# Editing an antibody against a Bacillales N-acetyltransferase domain

A glutamine sits in a loop just past the end of a helix, and the starting antibody meets it with both chains. It belongs to our target, an N-acetyltransferase domain-containing protein from Bacillales. Every structure and binding outcome here is predicted by computer, not measured.

Target sequence: MQYQLYEGMPPEDVIEQIMNLYETIFQTSSENIRNKMQKVDRLLVLVALDNGKVVGFKLGYEQGANEFYSCIGGVDSAYRRQGIGSTLMTMQHDTG

Starting antibody Fv: VH: EVQLVQSGPELKKPGASVKVSCKASGYTFTKYAINWVRQAPGQGLEWMGWINIPIDEITYADDFKGRFVFSLDTSVSTAYLQISSLKAEDTAVYYCERGGTHSNWGQGTLVTVSS VL: DIQVTQSPSSLSASVGDRVTITCITSTDLFGQLNWYQQKPGKVPKLLISGASTLQPGVPSRFSGSGSGTDFTLTISSLQPEDVATYYCLQVLQLPRTFGQGTKVEIK

This is the structural model for those sequences.
């Protein structure tokens, strides 16, 4: 299991995988989330990767020097109970 | 054509149980969540929770943790709402609704609880 | 849980009037708010998804806006068939949360 932090917009293939996973988990369109990611000042994107497949994500952004906003996170259901969710949360907390 | 057909109205006494069915057709049942929504007489809509079928996860809103149970029978593309220990305040119309980017509602099931 | 405050609780307007209904939320929804219409005796119907996306078959007099905590449904010219109760629903996170509803009537 590999973890990757992006400070800013991730590569397109990573974004597409995050958005597909978001739509499965939350059962709603990801278009507005994607558009918001392009407009925030300091986007932070954490992903969990299994051989290049995005199996978990955590989105957040900073506004001003001392404000961090955690937005949304999710883990692929086939990868639950492997500590991915807690690892992503810990990494976001350490970064933000 | 997407359809969600719910079971008929129920008249129950306090303390009884009821099971409302929601039979889906016209789409792949396992690709979308099923939401449950309550509307008491003259009142607004309340989101009770859902089964997110693609990921096999159930979420209940706080007021519906306990006596309210969601379940499925995927062999007949049917979702169920079971309410135990019925109270008079459970009198309401109960809707099922297909999740995803499109919205389809069942016709509603009136459950009346009176002595 | 995300709180959603819908206003007004009811309104009465004339045919042709511009009608505005507001939902204010306790947190930024990133535009993840839907609007539903429930005509008397009918099941709810999705009008607008994602704050501003008009659903197929919905008349163009309906529009939605908002992307932060303030969301608005507008009926540019109220028609008799628009008599209904309108609800917003936040769909950003679980549990999902309905507004209290706005009953729209004709004077």
């Amino acid at each position: 299991m590999q973890y990757q932090l992006y400070e800013g917009m991730p590569p397109e293939d990573v974004i597409e995988q995050i958005m597909n996973l978001y739509e499965t988990i939350f059962q709603t369109s990801s278009e507005n989330i994607r558009n918001k990611m392009q407009k925030v000042d300091r986007l932070l994107v954490l992903v969990a990767l299994d051989n290049g497949k995005v199996v978990g994500f955590k989105l957040g952004y900073e506004q001003g020097a001392n404000e961090f906003y955690s937005c949304i996170g999710g883990v692929d259901s086939a990868y639950r109970r492997q500590g991915i969710g807690s690892t992503l949360m810990t990494m976001q907390h350490d970064t933000g | 054509e997407v359809q969600l057909v719910q079971s008929g109205p129920e008249l129950k006494k306090p303390g009884a149980s009821v099971k409302v069915s929601c039979k889906a057709s016209g789409y792949t049942f396992t690709k979308y969540a099923i939401n449950w929504v309550r509307q008491a007489p003259g009142q607004g809509l309340e989101w009770m929770g859902w089964i997110n079928i693609p990921i096999d996860e159930i979420t209940y809103a706080d007021d519906f943790k306990g006596r309210f149970v969601f379940s499925l029978d995927t062999s007949v593309s049917t979702a169920y709402l079971q309410i135990s220990s019925l109270k008079a305040e459970d009198t309401a119309v109960y809707y099922c609704e297909r999740g995803g980017t499109h919205s389809n509602w069942g016709q509603g099931t009136l459950v009346t609880v009176s002595s | 849980d995300i709180q959603v405050t819908q206003s007004p609780s009811s309104l009465s307007a004339s045919v042709g009037d511009r009608v505005t209904i507001t939902c204010i939320t306790s947190t930024d929804l990133f535009g993840q708010l839907n609007w539903y219409q429930q005509k008397p005796g009918k099941v709810p119907k999705l009008l607008i998804s994602g704050a501003s996306t008009l659903q197929p078959g919905v008349p163009s007099r309906f529009s939605g806006s908002g992307s932060g905590t303030d969301f608005t449904l507008t009926i540019s010219s109220l028609q008799p068939e628009d008599v209904a109760t309108y609800y917003c629903l936040q769909v950003l996170q679980l549990p999902r949360t309905f507004g209290q509803g706005t009953k729209v009537e004709i004077k």

Antibody residues are marked HC (heavy chain) or LC (light chain) and numbered sequentially along each chain. Unmarked residues belong to the target. Each mutant is built on, and compared with, the best design so far, called the template.

## HC His102→Ser

HC His102, in CDR-H3, makes no lasting contact with the target. Does a small serine in its place change anything?

The mutant comes out level in the prediction, and the template stays. Serine finds no steady partner either, which probably explains the tie, although LC Phe30 picks up a contact with Ile72.

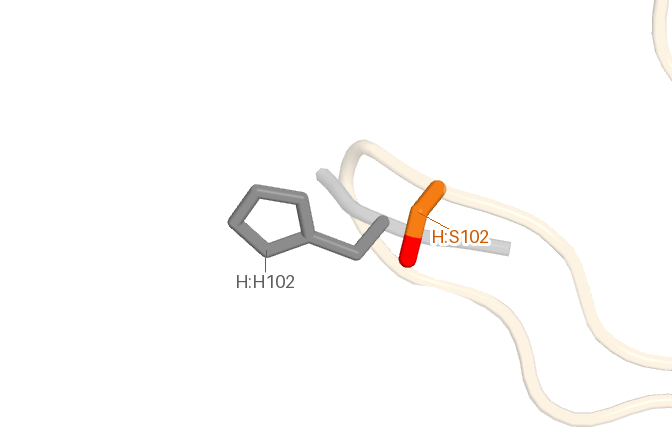
HC His102→Ser, with the old side chain in gray and the new in orange; target residues, blue in close-ups, are too distant to appear here. Each close-up shows one of several predicted models, with close polar atoms joined by dashes; the text follows the consensus of the predictions, so the two can differ.

## HC Tyr32→Phe / HC Ile55→Leu / LC Asp28→Tyr

HC Tyr32 in CDR-H1 grazes Gln27, HC Ile55 in CDR-H2 rests on Ile25, and LC Asp28 in CDR-L1 forms a salt bridge with Lys36. What happens when two conservative edits accompany the swap of an acid for a ring?

In the prediction, the combination comes out behind and is dropped. Phenylalanine still grazes Gln27, and leucine lies against Thr24, Ile25 and Ser77, but the new tyrosine only brushes Lys36 and Tyr61. The lost charge pair is a plausible cost, though it is not isolated.

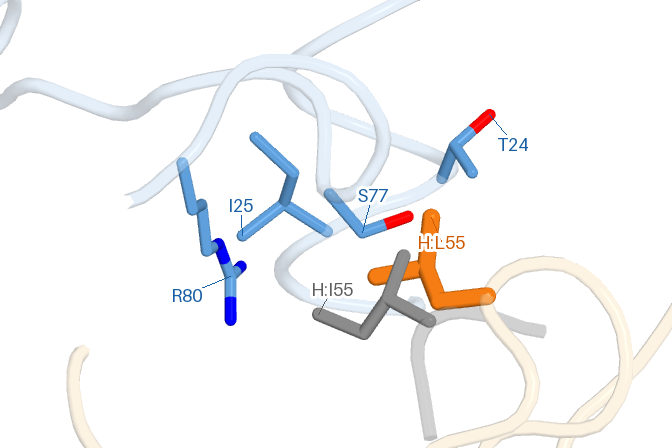
HC Ile55→Leu beside target Thr24, Ile25, Ser77 and Arg80.

## HC Asn52→Tyr / LC Asp28→Ala / LC Gln32→Phe

HC Asn52 in CDR-H2 hydrogen-bonds to the backbone of Thr24 and Ile25, while LC Asp28 pairs with Lys36. LC Gln32 in CDR-L1 bonds to Tyr22, Asn32 and the Ser29 backbone, and leans on Ile33. How do two rings and an alanine fare in these polar spots?

They come out far behind, with no reliable predicted pose, and are discarded. Without new contacts to inspect, we can only suspect that lost polar pairings and added bulk together spoil the fit.

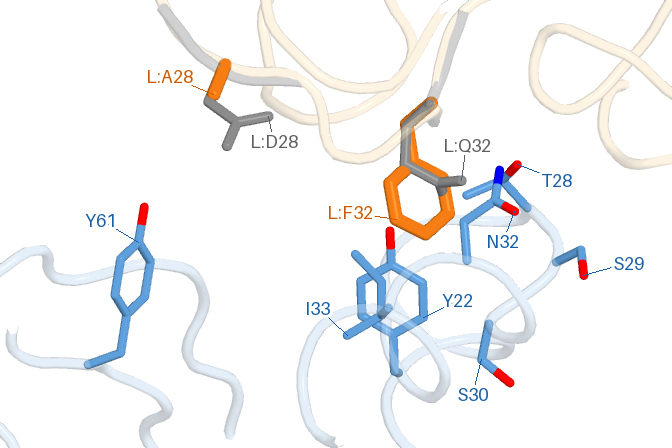
LC Gln32→Phe / LC Asp28→Ala, laid onto the template's pose, near target Tyr22, Asn32, Ile33 and Tyr61.

## HC Lys31→Leu / LC Gly31→Tyr / LC Val91→Leu

HC Lys31 in CDR-H1 just reaches Gln27, the backbone of LC Gly31 in CDR-L1 bonds to Asn32, and LC Val91 in CDR-L3 sits against Thr28. What does more hydrophobic bulk do here?

The prediction puts this mutant behind the template, which stands. Tyrosine lies against Asn32 and Lys36, both leucines make only glancing contact, and HC Thr101 gains Glu23. Meanwhile, the Lys36 salt bridge disappears, as do the bonds from LC Gln32 to Ser29 and Asn32. The larger side chains may be displacing a polar network.

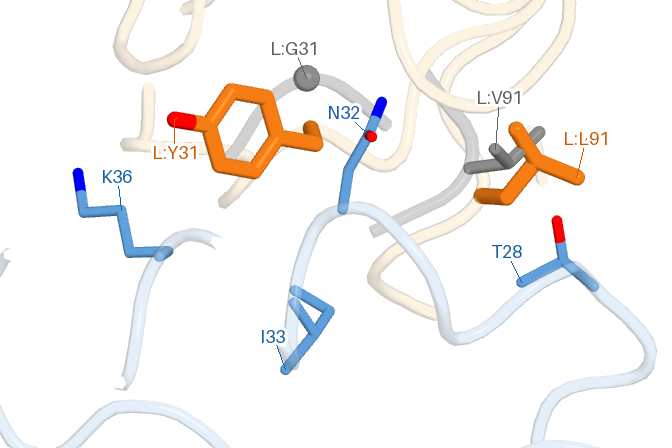
LC Gly31→Tyr / LC Val91→Leu with target Thr28, Asn32, Ile33 and Lys36.

## HC Asn52→Met / HC Ile55→Phe / LC Val91→Thr

HC Asn52 holds the backbone of Thr24 and Ile25, HC Ile55 touches Ile25, and LC Val91 touches Thr28. What if the heavy-chain pair grows while the valine turns polar?

This mutant comes out far behind in the prediction and is set aside. No trustworthy pose emerges. One possible reason is that methionine cannot replace the hydrogen bonds an amide offers to exposed backbone near a helix end.

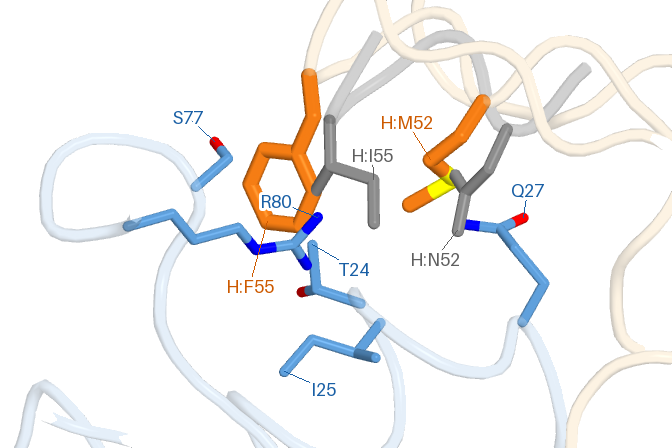
HC Ile55→Phe / HC Asn52→Met with target Thr24, Ile25, Gln27, Ser77 and Arg80.

## HC Trp50→Gln / HC Asn52→Trp / HC Gly99→Leu

HC Trp50 in CDR-H2 covers Phe26 and Gln27, HC Asn52 bonds to the neighboring target backbone, and HC Gly99 in CDR-H3 skims Gln27. Can the tryptophan move two places along while the glycine becomes leucine?

The result lands far behind in the prediction, so the template is unchanged. The docking is too uncertain to read, but giving up an aromatic surface and the adjacent hydrogen bonds together could undo this side of the interface.

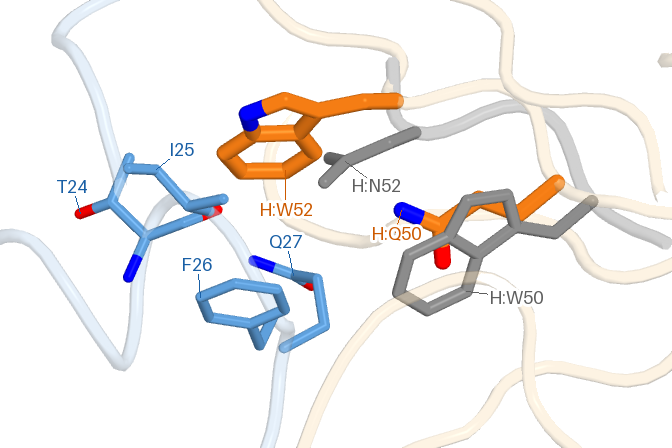
HC Asn52→Trp / HC Trp50→Gln beside target Thr24, Ile25, Phe26 and Gln27.

## HC Thr101→Ser / LC Gln32→Asn / LC Val91→Gly

HC Thr101 in CDR-H3 rests on Ser29, LC Gln32 bonds to Tyr22, Ser29 and Asn32, and LC Val91 meets Thr28. What comes of shortening all three?

The trimmed mutant comes out far behind, without a dependable predicted pose, and goes no further. Shrinking several side chains around the same target loop may leave it poorly supported, and glycine could also loosen CDR-L3.

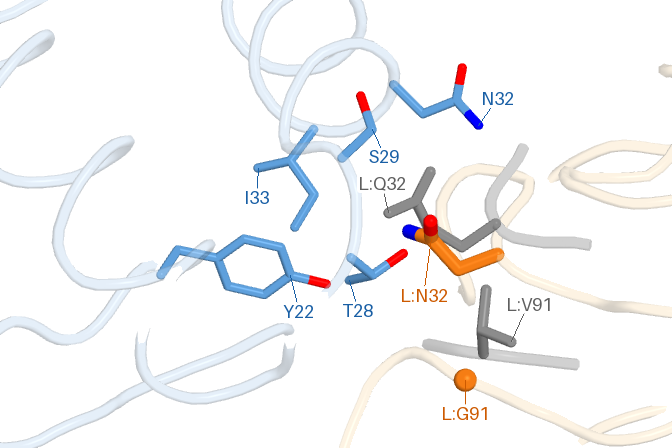
LC Gln32→Asn / LC Val91→Gly with target Tyr22, Thr28, Ser29, Asn32 and Ile33.

## HC Tyr32→Leu / HC Glu57→Tyr / LC Gln32→Ala

HC Tyr32 brushes Gln27, HC Glu57 in CDR-H2 forms a salt bridge with Arg80, and LC Gln32 links Tyr22, Ser29 and Asn32. How does the design respond to leucine, tyrosine and alanine in their places?

It comes out about even in the prediction, and the template is retained. Tyrosine lies against Arg80, while alanine scarcely reaches Thr28. Backbone bonds from HC Gly100 to Gln27 and from LC Gly31 and LC Gly50 to Asn32 vanish, but LC Val91 gains one to Thr28 and LC Phe30 reaches Ile72. These gains may offset the losses. The glutamine's hydrogen bonds are dispensable here, so their loss need not be what hurt earlier mutants.

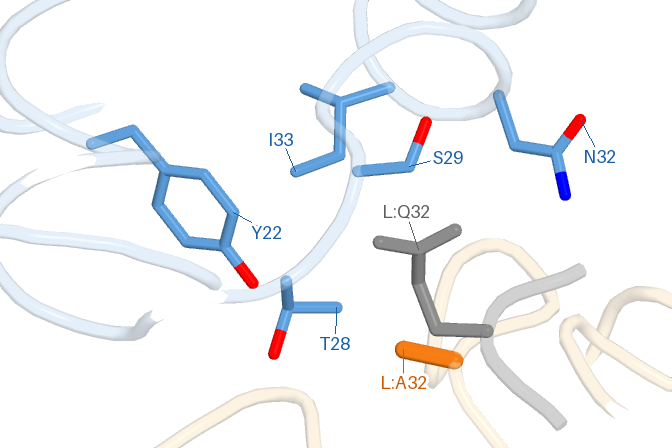
LC Gln32→Ala among target Tyr22, Thr28, Ser29, Asn32 and Ile33.

## LC Leu92→Met

LC Leu92 in CDR-L3 nestles against Ile72 on a target strand. Does a more flexible hydrophobic chain matter?

The prediction is a draw, and the edit is not adopted. Methionine touches Cys71 as well as Ile72, and LC Phe30 also reaches Ile72. This nonpolar patch seems to accept either side chain.

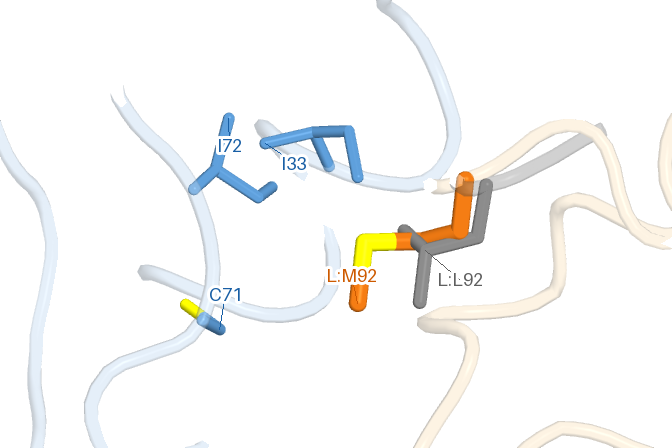
LC Leu92→Met against target Ile33, Cys71 and Ile72.

## LC Gly31→Asn / LC Gln32→Tyr / LC Gly50→Gln

LC Gly31 and CDR-L2's LC Gly50 make backbone hydrogen bonds to Asn32, which LC Gln32 also engages. What follows when all three get larger?

Their mutant comes out far behind in the prediction and is rejected. It has no convincing pose. Glycine lets a backbone approach its partner closely, so crowding around Asn32 is a reasonable guess.

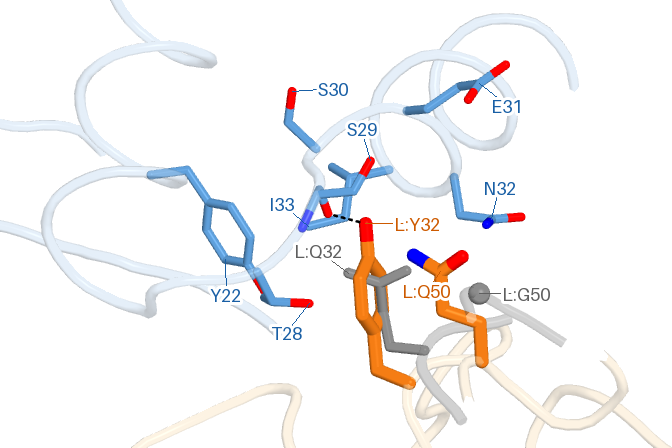
LC Gln32→Tyr / LC Gly50→Gln near target Tyr22 and the stretch from Thr28 to Ile33.

## LC Gln93→Thr

LC Gln93 in CDR-L3 has no consistent target partner. What does a shorter, branched threonine do?

It comes out ahead in the prediction, and this mutant becomes the template. Threonine settles against Phe26, although LC Arg96 loses its bond to the Gln27 backbone. The likely benefit is a compact side chain whose methyl group suits the aromatic ring better than a long, mobile amide does.

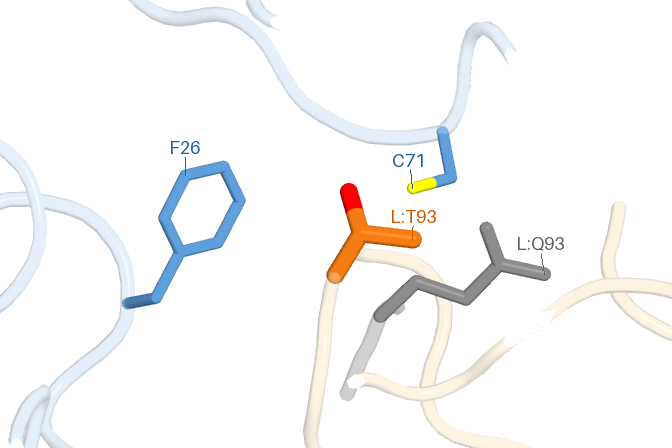
LC Gln93→Thr beside target Phe26 and Cys71.

## HC Tyr32→Ser / HC Gly99→Ser / LC Leu92→Met

In the new template, HC Tyr32 grazes Gln27 and HC Gly99 has no stable contact. LC Leu92 touches Ile33, Cys71 and Ile72, with a backbone bond to Tyr22. Where do two serines and a methionine take the design?

The trio comes out ahead in the prediction, and all three edits join the template. Both serines lightly touch Gln27, while methionine keeps the Tyr22 bond and the Ile72 contact. These contacts do not explain the gain. Methionine alone was neutral on the earlier template, which hints at the serines or a combined effect.

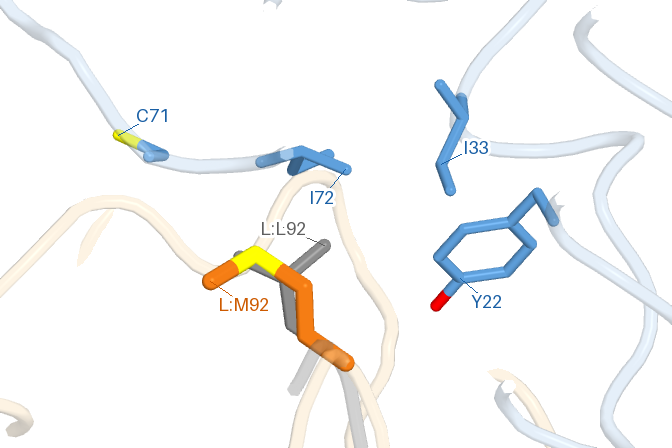
LC Leu92→Met with target Tyr22, Ile33, Cys71 and Ile72.

## HC Ile58→Leu

HC Ile58 lies in CDR-H2 without steadily touching the target. Does moving its branch point register?

Mutant and template finish level in the prediction, so isoleucine stays. Leucine also lacks a lasting contact, presumably making the swap immaterial.

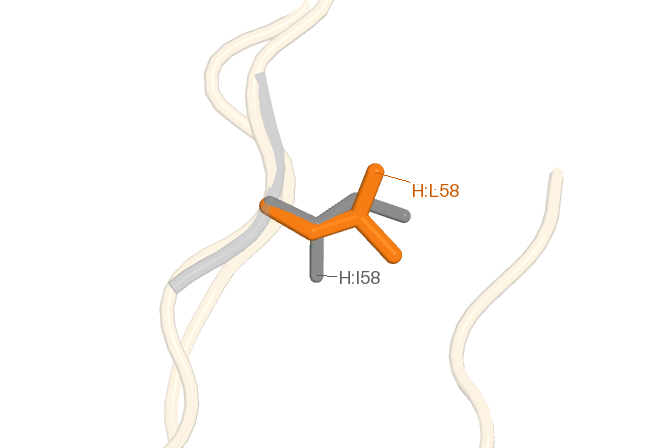
HC Ile58→Leu, with no target residue near enough to draw.

## HC Ala33→Trp / HC Pro54→Val / LC Thr93→Asn

HC Ala33 in CDR-H1 sits against Gln27 and bonds to it through the backbone. HC Pro54 in CDR-H2 skims the same glutamine, and LC Thr93 rests on Phe26. How do tryptophan, valine and asparagine compare?

They come out far behind in the prediction, and none is kept. Tryptophan touches Thr24 and Gln27, but the backbone bond is gone, and valine has no steady contact. Asparagine retains Phe26 and adds a bond to the Cys71 backbone. The large ring may disturb the seating of Gln27, though the other edits could contribute.

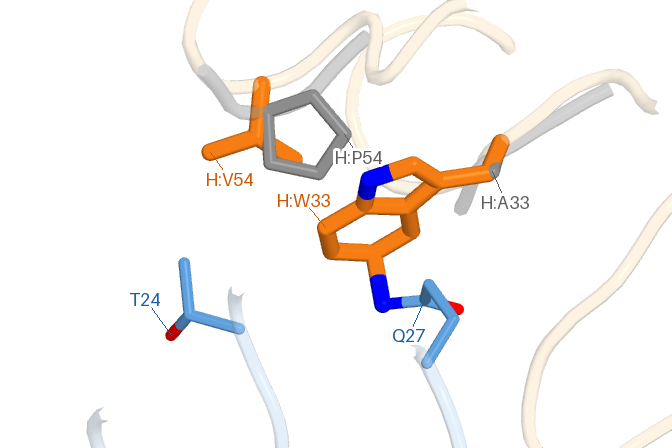
HC Ala33→Trp / HC Pro54→Val beside target Thr24 and Gln27.

## LC Leu33→Ile

LC Leu33 in CDR-L1 makes no regular target contact. Does its isomer behave differently?

The prediction places it neither ahead nor behind, and the template holds. Isoleucine likewise stays off the target and probably fills the same structural role.

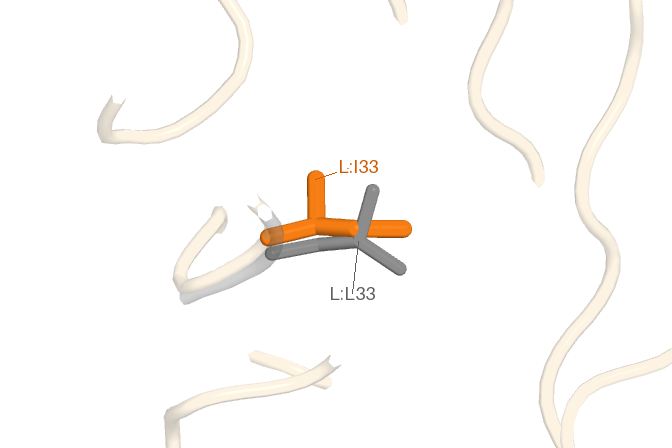
LC Leu33→Ile, with no target residue within drawing range.

## LC Gly31→Asn / LC Val91→Gly / LC Thr93→Val

LC Gly31 bonds through its backbone to Asn32, LC Val91 now only brushes Tyr22 and Thr28, and LC Thr93 meets Phe26. What is the effect of adding one side chain, removing another and making the third nonpolar?

The mutant comes out far behind in the prediction and is left aside. Asparagine keeps the bond and presses against Asn32, while the other two positions keep their partners. The contacts leave the drop unexplained; moving a glycine between loops might alter their shape or flexibility.

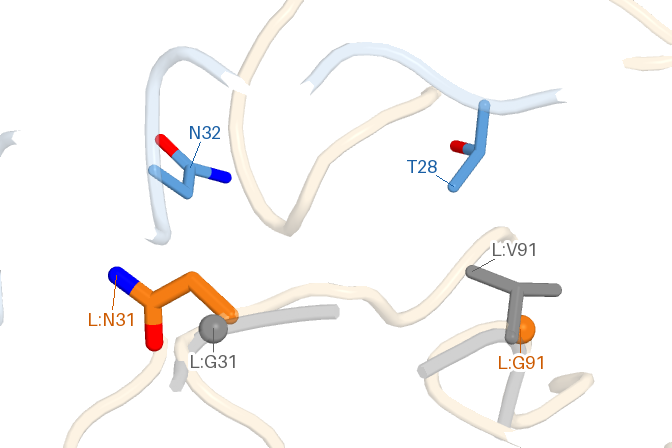
LC Gly31→Asn / LC Val91→Gly near target Thr28 and Asn32.

## HC Tyr32→Ser / HC Gly99→Ser / LC Leu92→Met / LC Gln93→Thr

The best design carries these four edits and comes out far ahead of the starting antibody, with a confidently predicted interface.

Final sequence: VH: EVQLVQSGPELKKPGASVKVSCKASGYTFTKSAINWVRQAPGQGLEWMGWINIPIDEITYADDFKGRFVFSLDTSVSTAYLQISSLKAEDTAVYYCERSGTHSNWGQGTLVTVSS VL: DIQVTQSPSSLSASVGDRVTITCITSTDLFGQLNWYQQKPGKVPKLLISGASTLQPGVPSRFSGSGSGTDFTLTISSLQPEDVATYYCLQVMTLPRTFGQGTKVEIK

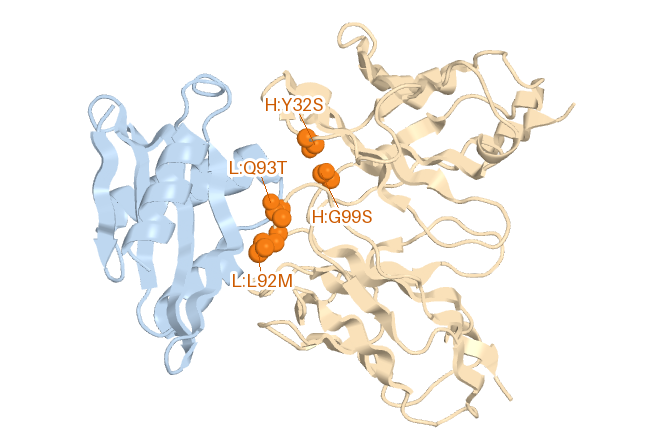
The whole final complex, with the target pale blue, the antibody pale orange and the side chains that differ from the start as orange spheres.

## What this target wants from a binder

The predictions favor nonpolar cover for Phe26, supplied by HC Trp50, LC Leu94 and the compact LC Thr93, the only edit to come out ahead alone. The nearby target backbone takes hydrogen bonds from HC Asn52 and LC Arg96, while little HC Ala33 accommodates Gln27.

On the target's strands, the models favor aromatic LC Phe30 against Tyr61, Cys71 and Ile72, with leucine or methionine at LC 92. Acidic LC Asp28 and HC Glu57 pair with Lys36 and Arg80. Asn32 meets the backbones of LC Gly31 and LC Gly50, along with LC Gln32, although that glutamine and HC Glu57 prove replaceable in one combination.

The predictions discourage replacing HC Asn52, LC Val91 or LC Asp28, and adding bulk at HC Ala33 or the glycines facing Asn32. Every mutant that does so comes out behind, but always with other edits present, so these cautions are inferences about each position.